Engineer: The target is a bacterial thioredoxin domain-containing protein: MNPVHTESNSMHLRNKFSLMLFYRDDNRESQAMRIVINEAVQQFELQKIISIEEVEFDRENELCLRYKIYGFPTLLVFVNQELVEKYYGQIQKNDIEKILHELIHN

The starting antibody Fv, numbered sequentially along each chain, is: VH: EVQLVESGAEVKKPGSSVKVSCMASGGDFDNRIFSWVRQAPGQGLEWMGGIGIASGKTNYAQKFQGRVTITADASTSTVYMELSSLRSEDTAVYYCARSGIILTDGGLSLVPDVWGQGTTVTVSS VL: QSALTQPASLSGSPGQSITISCSGSSSDVVAGQSISWYQQHPGKAPKLIIYDDSKRASGVSDRLSGSKSGTTASLTISGLQAEDEADYYCSSALNSKSYVFGGGTKLTVL

This is the structural model for those sequences.
């Protein structure tokens, strides 16, 4: 079991923004999305305000059950620990960067 | 309101080093990129290098590679630029700047949008 | 030598329009990058006036406008006034986290 959502660790108020990516290692689209998200956060120095949680998709995974995740990749966007957006399937670098911009300017 | 306050003017001898500080207040420090830009008397702006605070990674202009070192201290919200082996042509005003993160048609981009008051460094020979 | 080329000086009369050019040495420096413009009055730090080619920074007069075509970016100042007398610099990112400035244009209002 991956301890992939450590914001449940009671310190969520310090991570104003969170991205949760449901992925599979054997899925090309999932891997492309993981790379783009992590590279963008690093490129723009956002590591300390945006948390990235990577959750391996499994129908028995408790986070998949909680958020009703039926496929991969799936991206969830949280603001102040509240789910505000859900994106099904691969989204492109442009869309990811727009999401990041919206987060840091709201 | 974000403000960048730089250290005071310096007079240096050729061959020595200078270290200029830039303290940020009133805004985000930890998730920003800072640059140093200099301007010799009567000349234009010249980007020297920059630092990403979250990663600690630096980038330097080729002209200054090997002579410039940029560091940061997050506990004091301060960025430093050290220039070694000073020559008379290093006489200039040295500015620090913080980059804003903007959305362009091509995605996210960076633009230096907040500037310090400048630090005059005079290298007398 | 900067990768961005500007005329060293320009002059204009009050009320006129003037355009400052910024040309890249290669298409990737201007055409593929967001261009910013800075105004610098004597003894002052540079001030961002235009970003993303044509967007005015907060508080900047609508007499100042930016545009880009091909490998050339332009700053136009209409209704020229005495306070427009300053040095002007274009700027571009060369790659992630590095920047270049044009050589600067000294604008004189006669």
């Amino acid at each position: 079991m991956n301890p992939v959502h450590t914001e449940s660790n009671s310190m969520h108020l310090r991570n104003k923004f969170s991205l949760m990516l449901f992925y599979r290692d054997d899925n090309r689209e999932s891997q492309a999305m993981r790379i783009v998200i992590n590279e963008a956060v690093q490129q723009f120095e956002l590591q300390k305000i945006i948390s990235i949680e990577e959750v391996e998709f499994d129908r028995e995974n408790e986070l998949c059950l909680r958020y009703k995740i039926y496929g991969f990749p799936t991206l969830l966007v949280f603001v102040n620990q509240e789910l505000v957006e859900k994106y099904y399937g691969q989204i492109q670098k442009n869309d990811i960067e727009k999401i990041l911009h919206e987060l840091i300017h709201n | 309101e974000v403000q960048l306050v730089e250290s005071g003017a310096e007079v240096k001898k050729p061959g020595s080093s200078v270290k200029v500080s830039c303290m940020a207040s009133g805004g985000d420090f930890d998730n920003r990129i800072f640059s140093w830009v200099r301007q010799a008397p009567g000349q234009g702006l010249e980007w020297m290098g920059g630092i990403g605070i979250a990663s600690g990674k630096t980038n330097y202009a080729q002209k200054f590679q090997g002579r410039v070192t940029i560091t940061a201290d997050a506990s004091t919200s301060t960025v430093y630029m050290e220039l070694s082996s000073l020559r008379s042509e290093d006489t200039a005003v040295y500015y620090c700047a913080r980059s804003g993160i903007i959305l362009t048609d091509g995605g996210l981009s960076l633009v230096p949008d907040v500037w310090g008051q400048g630090t005059t460094v005079t290298v007398s020979s | 030598q900067s990768a961005l080329t500007q005329p060293a000086s320009l002059s204009g009369s009050p009320g006129q329009s003037i355009t400052i050019s910024c040309s890249g040495s290669s298409s990737d420096v201007v055409a593929g990058q967001s261009i910013s413009w800075y105004q610098q009055h004597p003894g002052k730090a540079p001030k961002l006036i235009i970003y993303d080619d044509s967007k005015r920074a907060s508080g900047v007069s609508d007499r100042l406008s930016g545009s880009k075509s091909g490998t050339t970016a332009s700053l136009t100042i209409s209704g020229l006034q005495a306070e427009d007398e300053a040095d002007y610099y274009c700027s571009s990112a060369l790659n992630s986290k590095s920047y270049v400035f044009g050589g600067g244009t000294k604008l004189t209002v006669l």

Analyst: All structures and binding outcomes here are computed, not measured.

Engineer: How does VH D30N/L108Y change affinity for the target?

Analyst: Probably lowers it sharply, and the candidate has no reliable pose. VH L108 nestles against target F44, E97 and H101, with a backbone hydrogen bond to E97, while VH D30 only grazes target E45 and K48. Tyrosine may be too bulky, but the substitutions' effects can't be separated.

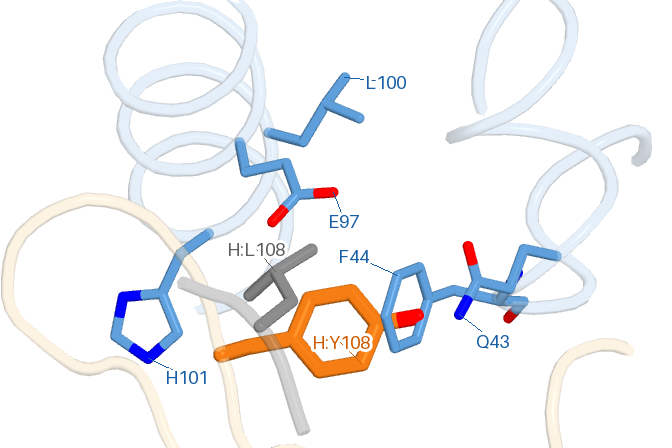
VH L108Y on the earlier pose near target F44, E97 and H101, with the old side chain gray, the new orange and target residues blue. Throughout, dashed lines are the polar contacts of just the one model drawn; some don't hold up in repeat predictions, and the text doesn't count them.

Engineer: Is VH G52D a stronger or weaker binder than the running best?

Analyst: Much weaker, by prediction, with no dependable placement. VH G52 just brushes target E45, so aspartate may crowd a tight spot and bring like charges together.

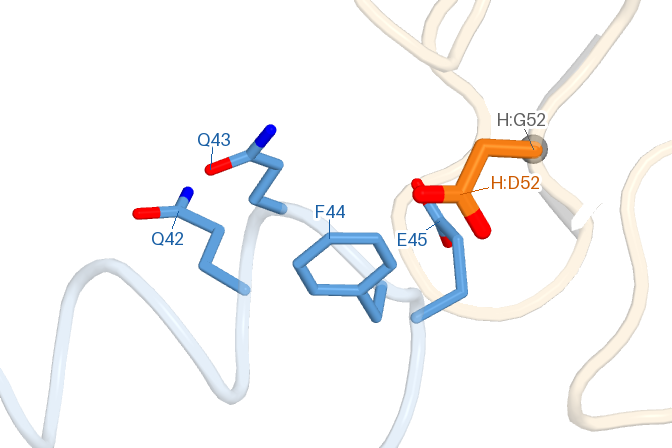
VH G52D on the earlier pose, with target F44 and E45.

Engineer: Is binding diminished with VH S55L?

Analyst: Yes, greatly in the model, which can't settle on a complex. VH S55 hydrogen-bonds to target E45 through both backbone and side chain. Leucine lacks the hydroxyl, which likely matters beside a carboxylate.

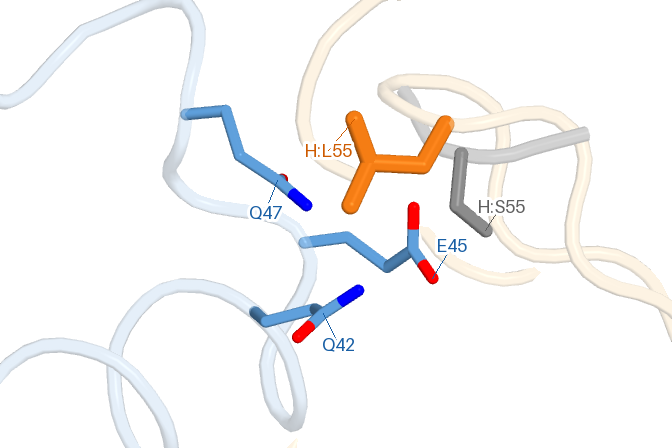
VH S55L on the earlier pose, with target Q42, E45 and Q47.

Engineer: Is VH G107N/L110A predicted to bind more strongly?

Analyst: No, it appears to bind far more weakly, and its position is uncertain. VH G107 skims target N94 and E97, and VH L110 rests against target F44. Asparagine could restrict the loop, or alanine could leave F44 uncovered.

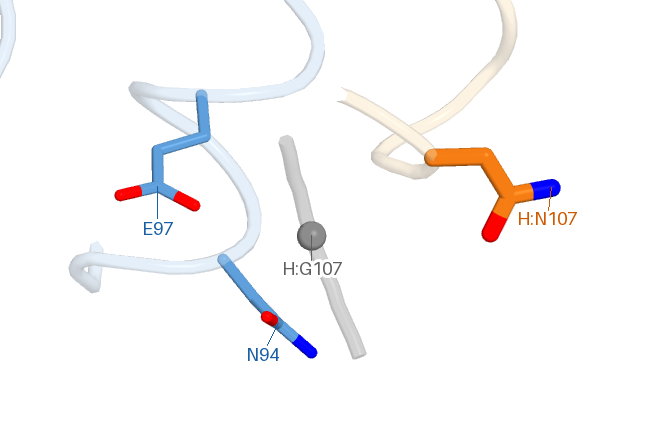
VH G107N on the earlier pose, with target N94 and E97.

Engineer: Which direction does binding move with VH I53M/K57N?

Analyst: Upward, in the prediction, making this the running best. The pose shifts, and VH M53 lightly touches target K48 as well as E45, which isoleucine already grazed. VH position 57 has no lasting contact either way. These small differences don't explain the gain or single out either substitution.

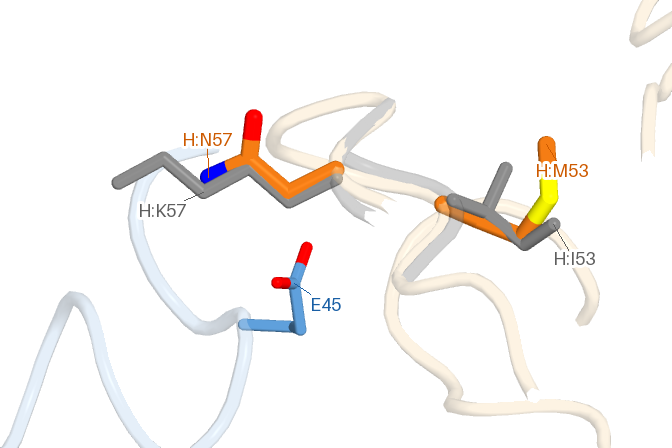
VH I53M/K57N near target E45, with the old binder laid onto the new pose.

Engineer: How does VL V29S/N95S change affinity?

Analyst: Probably leaves it unchanged, so the running best stands. The pose moves, but neither position holds a target contact before or after.

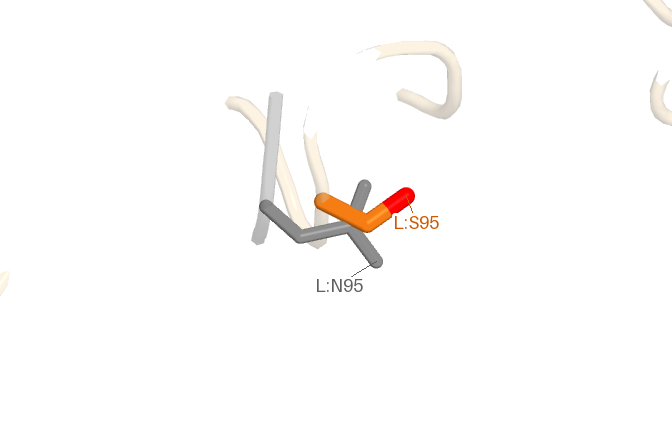
VL N95S, with no target residue near enough to draw.

Engineer: Is VH D30Y with VL K97Y stronger or weaker than the running best?

Analyst: Predicted to be much weaker, without a trustworthy pose. VL K97 lies against target E45 and forms a salt bridge that tyrosine cannot make. That is a plausible cause, though VH D30, marginally touching target K48, loses its charge too.

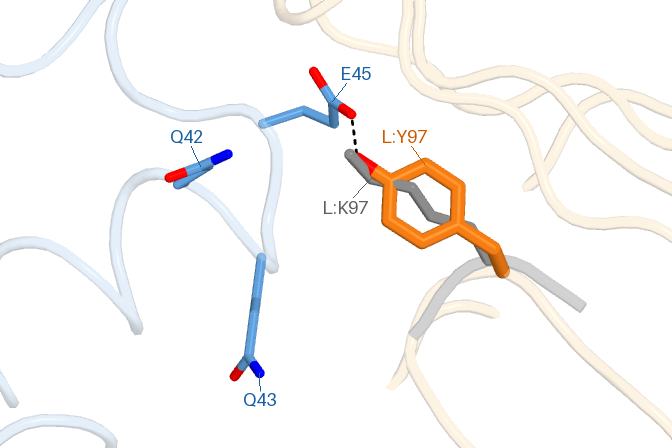
VL K97Y, with target Q42, Q43 and E45.

Engineer: Is binding diminished with VH G26D?

Analyst: Yes, the prediction falls steeply and the placement becomes unreliable. VH G26 has no persistent target contact, so contacts don't explain this. Perhaps CDR-H1 needs a backbone shape that glycine allows.

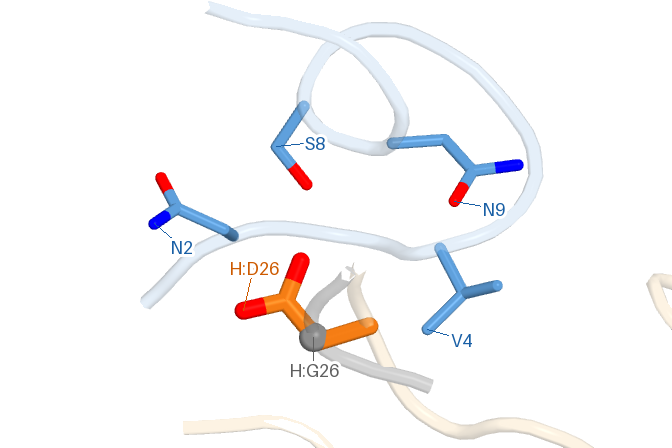
VH G26D on the earlier pose, with target N2, V4, S8 and N9.

Engineer: Is VH L103E predicted to bind more strongly?

Analyst: No, it appears far weaker, with no convincing complex. VH L103 leans on target K98 and H101. Glutamate might seem a match for lysine, but leucine probably uses the nonpolar stem of K98 and the histidine ring, and a charge there would also approach target E97.

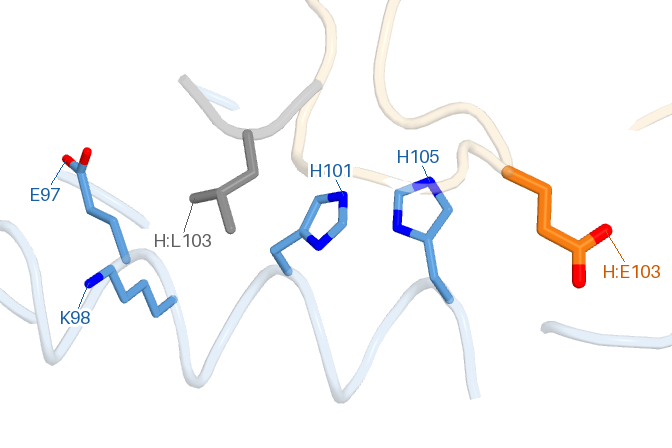
VH L103E on the earlier pose, with target E97, K98 and H101.

Engineer: Which direction does binding move with VH G52K/L103S?

Analyst: Steeply downward in the model, leaving the pose unresolved. Serine offers target K98 and H101 little nonpolar surface. Lysine could complement target E45, yet VH position 52 now fares badly with either charge, hinting at a lack of room. Either substitution could be responsible.

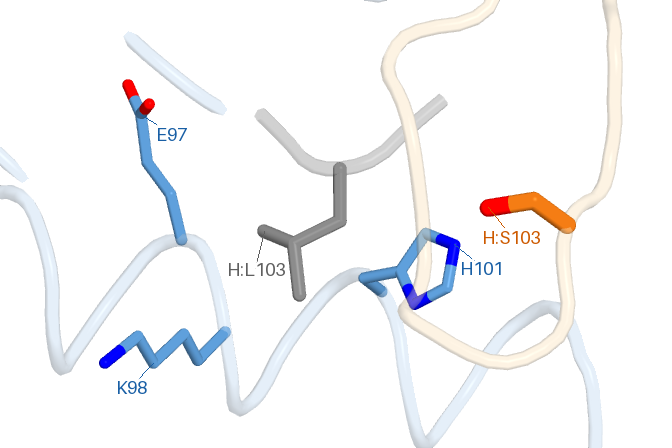
VH L103S on the earlier pose, with target E97, K98 and H101.

Engineer: How does VH S55D/G107K change affinity?

Analyst: Probably lowers it greatly, and no dependable pose emerges. Like leucine, aspartate removes the VH S55 hydroxyl that bonds to target E45, and it may add repulsion. Lysine replaces the glycine skirting target N94 and E97, so the blame can't be assigned.

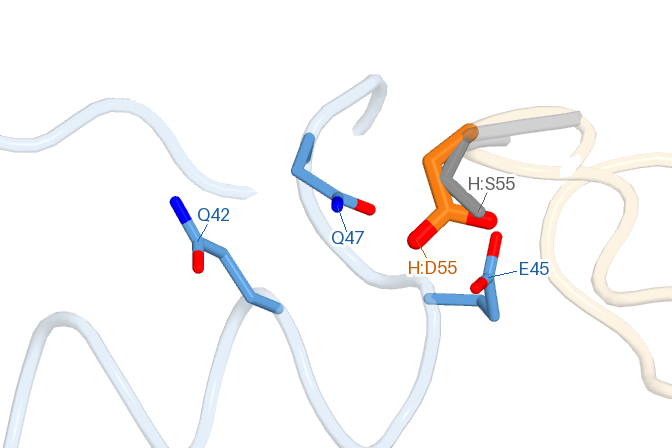
VH S55D on the earlier pose, with target Q42, E45 and Q47.

Engineer: Is VH I101P/L110T stronger or weaker than the running best?

Analyst: Expected to be far weaker, with its placement in doubt. VH I101 sits against target F44 and I104, and VH L110 also meets F44. Proline could distort CDR-H3 and threonine offers less nonpolar surface, but this candidate can't distinguish those effects.

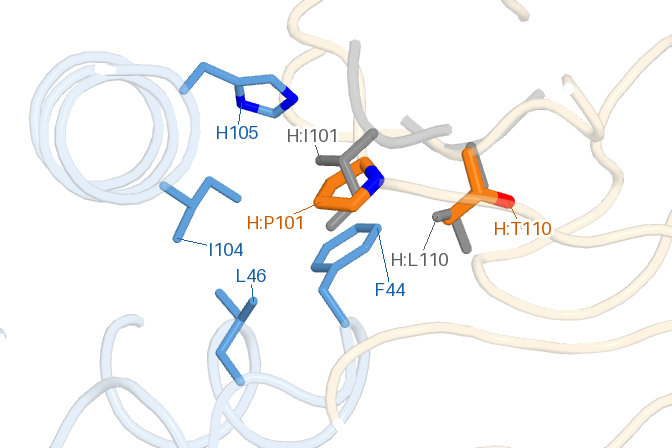
VH I101P/L110T, with target F44, L46, I104 and H105.

Engineer: Is binding diminished with VL N95S alone?

Analyst: No, it is predicted to be about the same, and the running best stays. Despite a shifted pose, neither asparagine nor serine steadily engages the target.

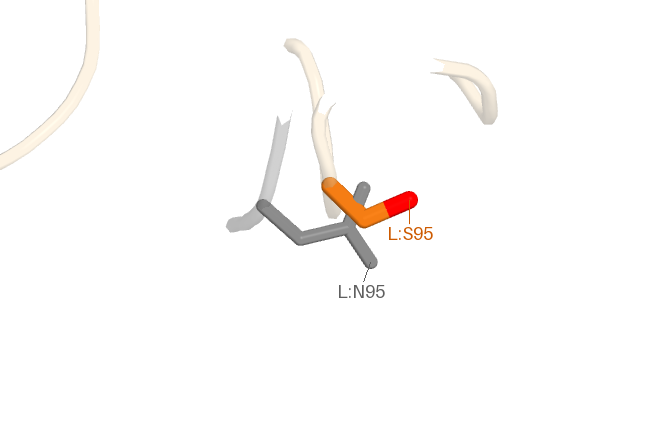
VL N95S, with no target residue within drawing range.

Engineer: Is VH G56H/I102Q predicted to bind more strongly?

Analyst: No, it appears to bind more weakly. The pose shifts, VH H56 gains a glancing contact with target K48, and VH Q102 brushes target H101 as isoleucine did. The contacts offer no clear reason for the decline.

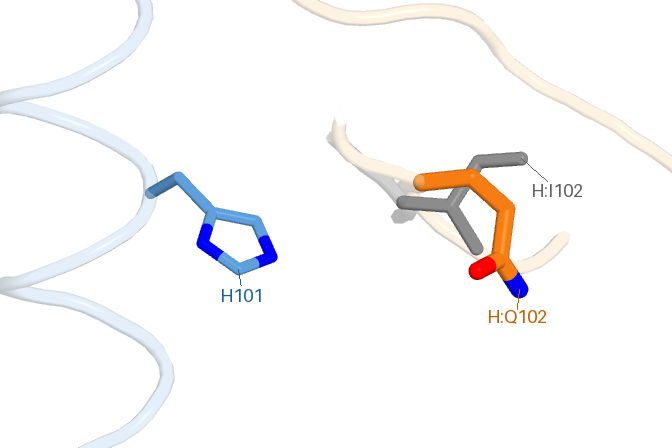
VH I102Q, with target H101.

Engineer: Which direction does binding move with VH L110T and VL N95S together?

Analyst: Upward, by prediction, so both carry forward. Threonine keeps leucine's contact with target F44, while VL S95 stays clear of the target. In the shifted pose, VL S96 meets F44, and both VL S96 and K97 hydrogen-bond to the backbone of target Q43.

Since VL N95S alone is neutral, VH L110T probably drives the gain, at least in this pairing. Its smaller side chain may let CDR-L3 approach. This also points to proline as the trouble in VH I101P/L110T.

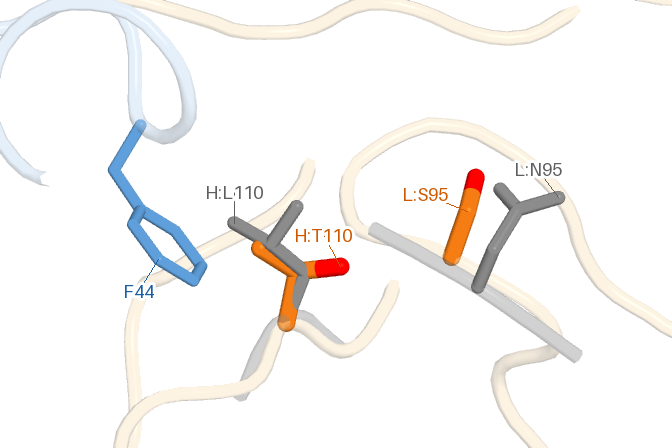
VH L110T and VL N95S with target F44, the old binder laid onto the new pose.

Engineer: How does VH R32K change affinity?

Analyst: Probably raises it, giving a new running best. Arginine grazes target N9 and E45, and lysine only E45. Nearby, VH D30 gains a salt bridge to target R14 and settles against target K48. The benefit seems indirect, with the slimmer lysine perhaps letting CDR-H1 adjust.

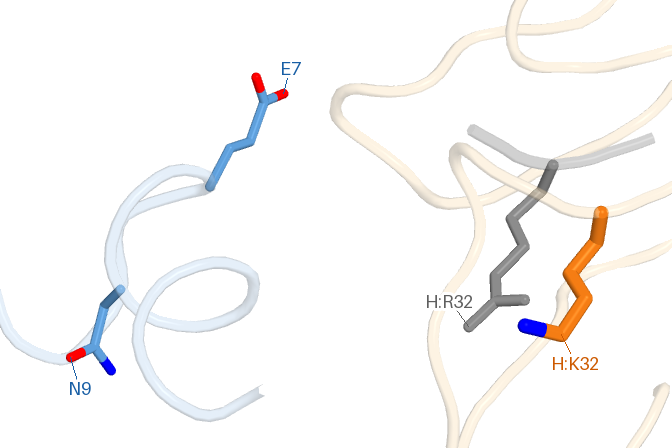
VH R32K, with target E7 and N9.

Engineer: Which design is best overall?

Analyst: That candidate, carrying VH R32K/I53M/K57N/L110T and VL N95S. It has a confidently modelled interface and is predicted to bind far better than the start: VH: EVQLVESGAEVKKPGSSVKVSCMASGGDFDNKIFSWVRQAPGQGLEWMGGIGMASGNTNYAQKFQGRVTITADASTSTVYMELSSLRSEDTAVYYCARSGIILTDGGLSTVPDVWGQGTTVTVSS VL: QSALTQPASLSGSPGQSITISCSGSSSDVVAGQSISWYQQHPGKAPKLIIYDDSKRASGVSDRLSGSKSGTTASLTISGLQAEDEADYYCSSALSSKSYVFGGGTKLTVL

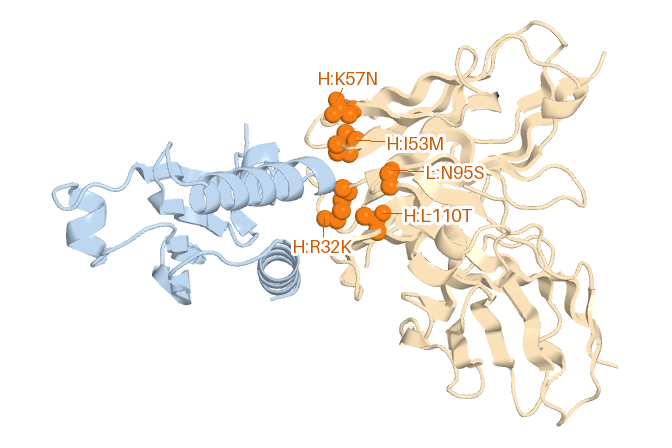
The final complex, with the target pale blue, the binder pale orange and the substituted side chains as orange spheres.

Engineer: What does this target want from a binder?

Analyst: The predictions favor nonpolar side chains at VH I101, L103 and L108, covering the target's helical surface at F44, E97, K98, L100, H101 and I104. Backbone hydrogen bonds from VH I101 to target H105 and VH L108 to target E97 secure that loop. At VH 110, the smaller threonine suits target F44, with VL S96 and K97 bonding to the neighboring Q43 backbone.

Target E45, in a loop, is the polar anchor. It takes hydrogen bonds from the backbone of VH M53, A54 and S55 and from the S55 hydroxyl, plus a salt bridge from VL K97, while VH I33 lies alongside. At the edge, acidic VH D28 and D30 pair with target R14, and VH N31 rests against target I49.

The predictions disfavor aspartate at VH G26 or G52, losing the VH S55 hydroxyl, and glutamate at VH L103. Evidence against proline at VH 101, tyrosine at VH 108 or VL 97, and replacing VH D30 or G107 is less certain, because those substitutions appear only in pairs.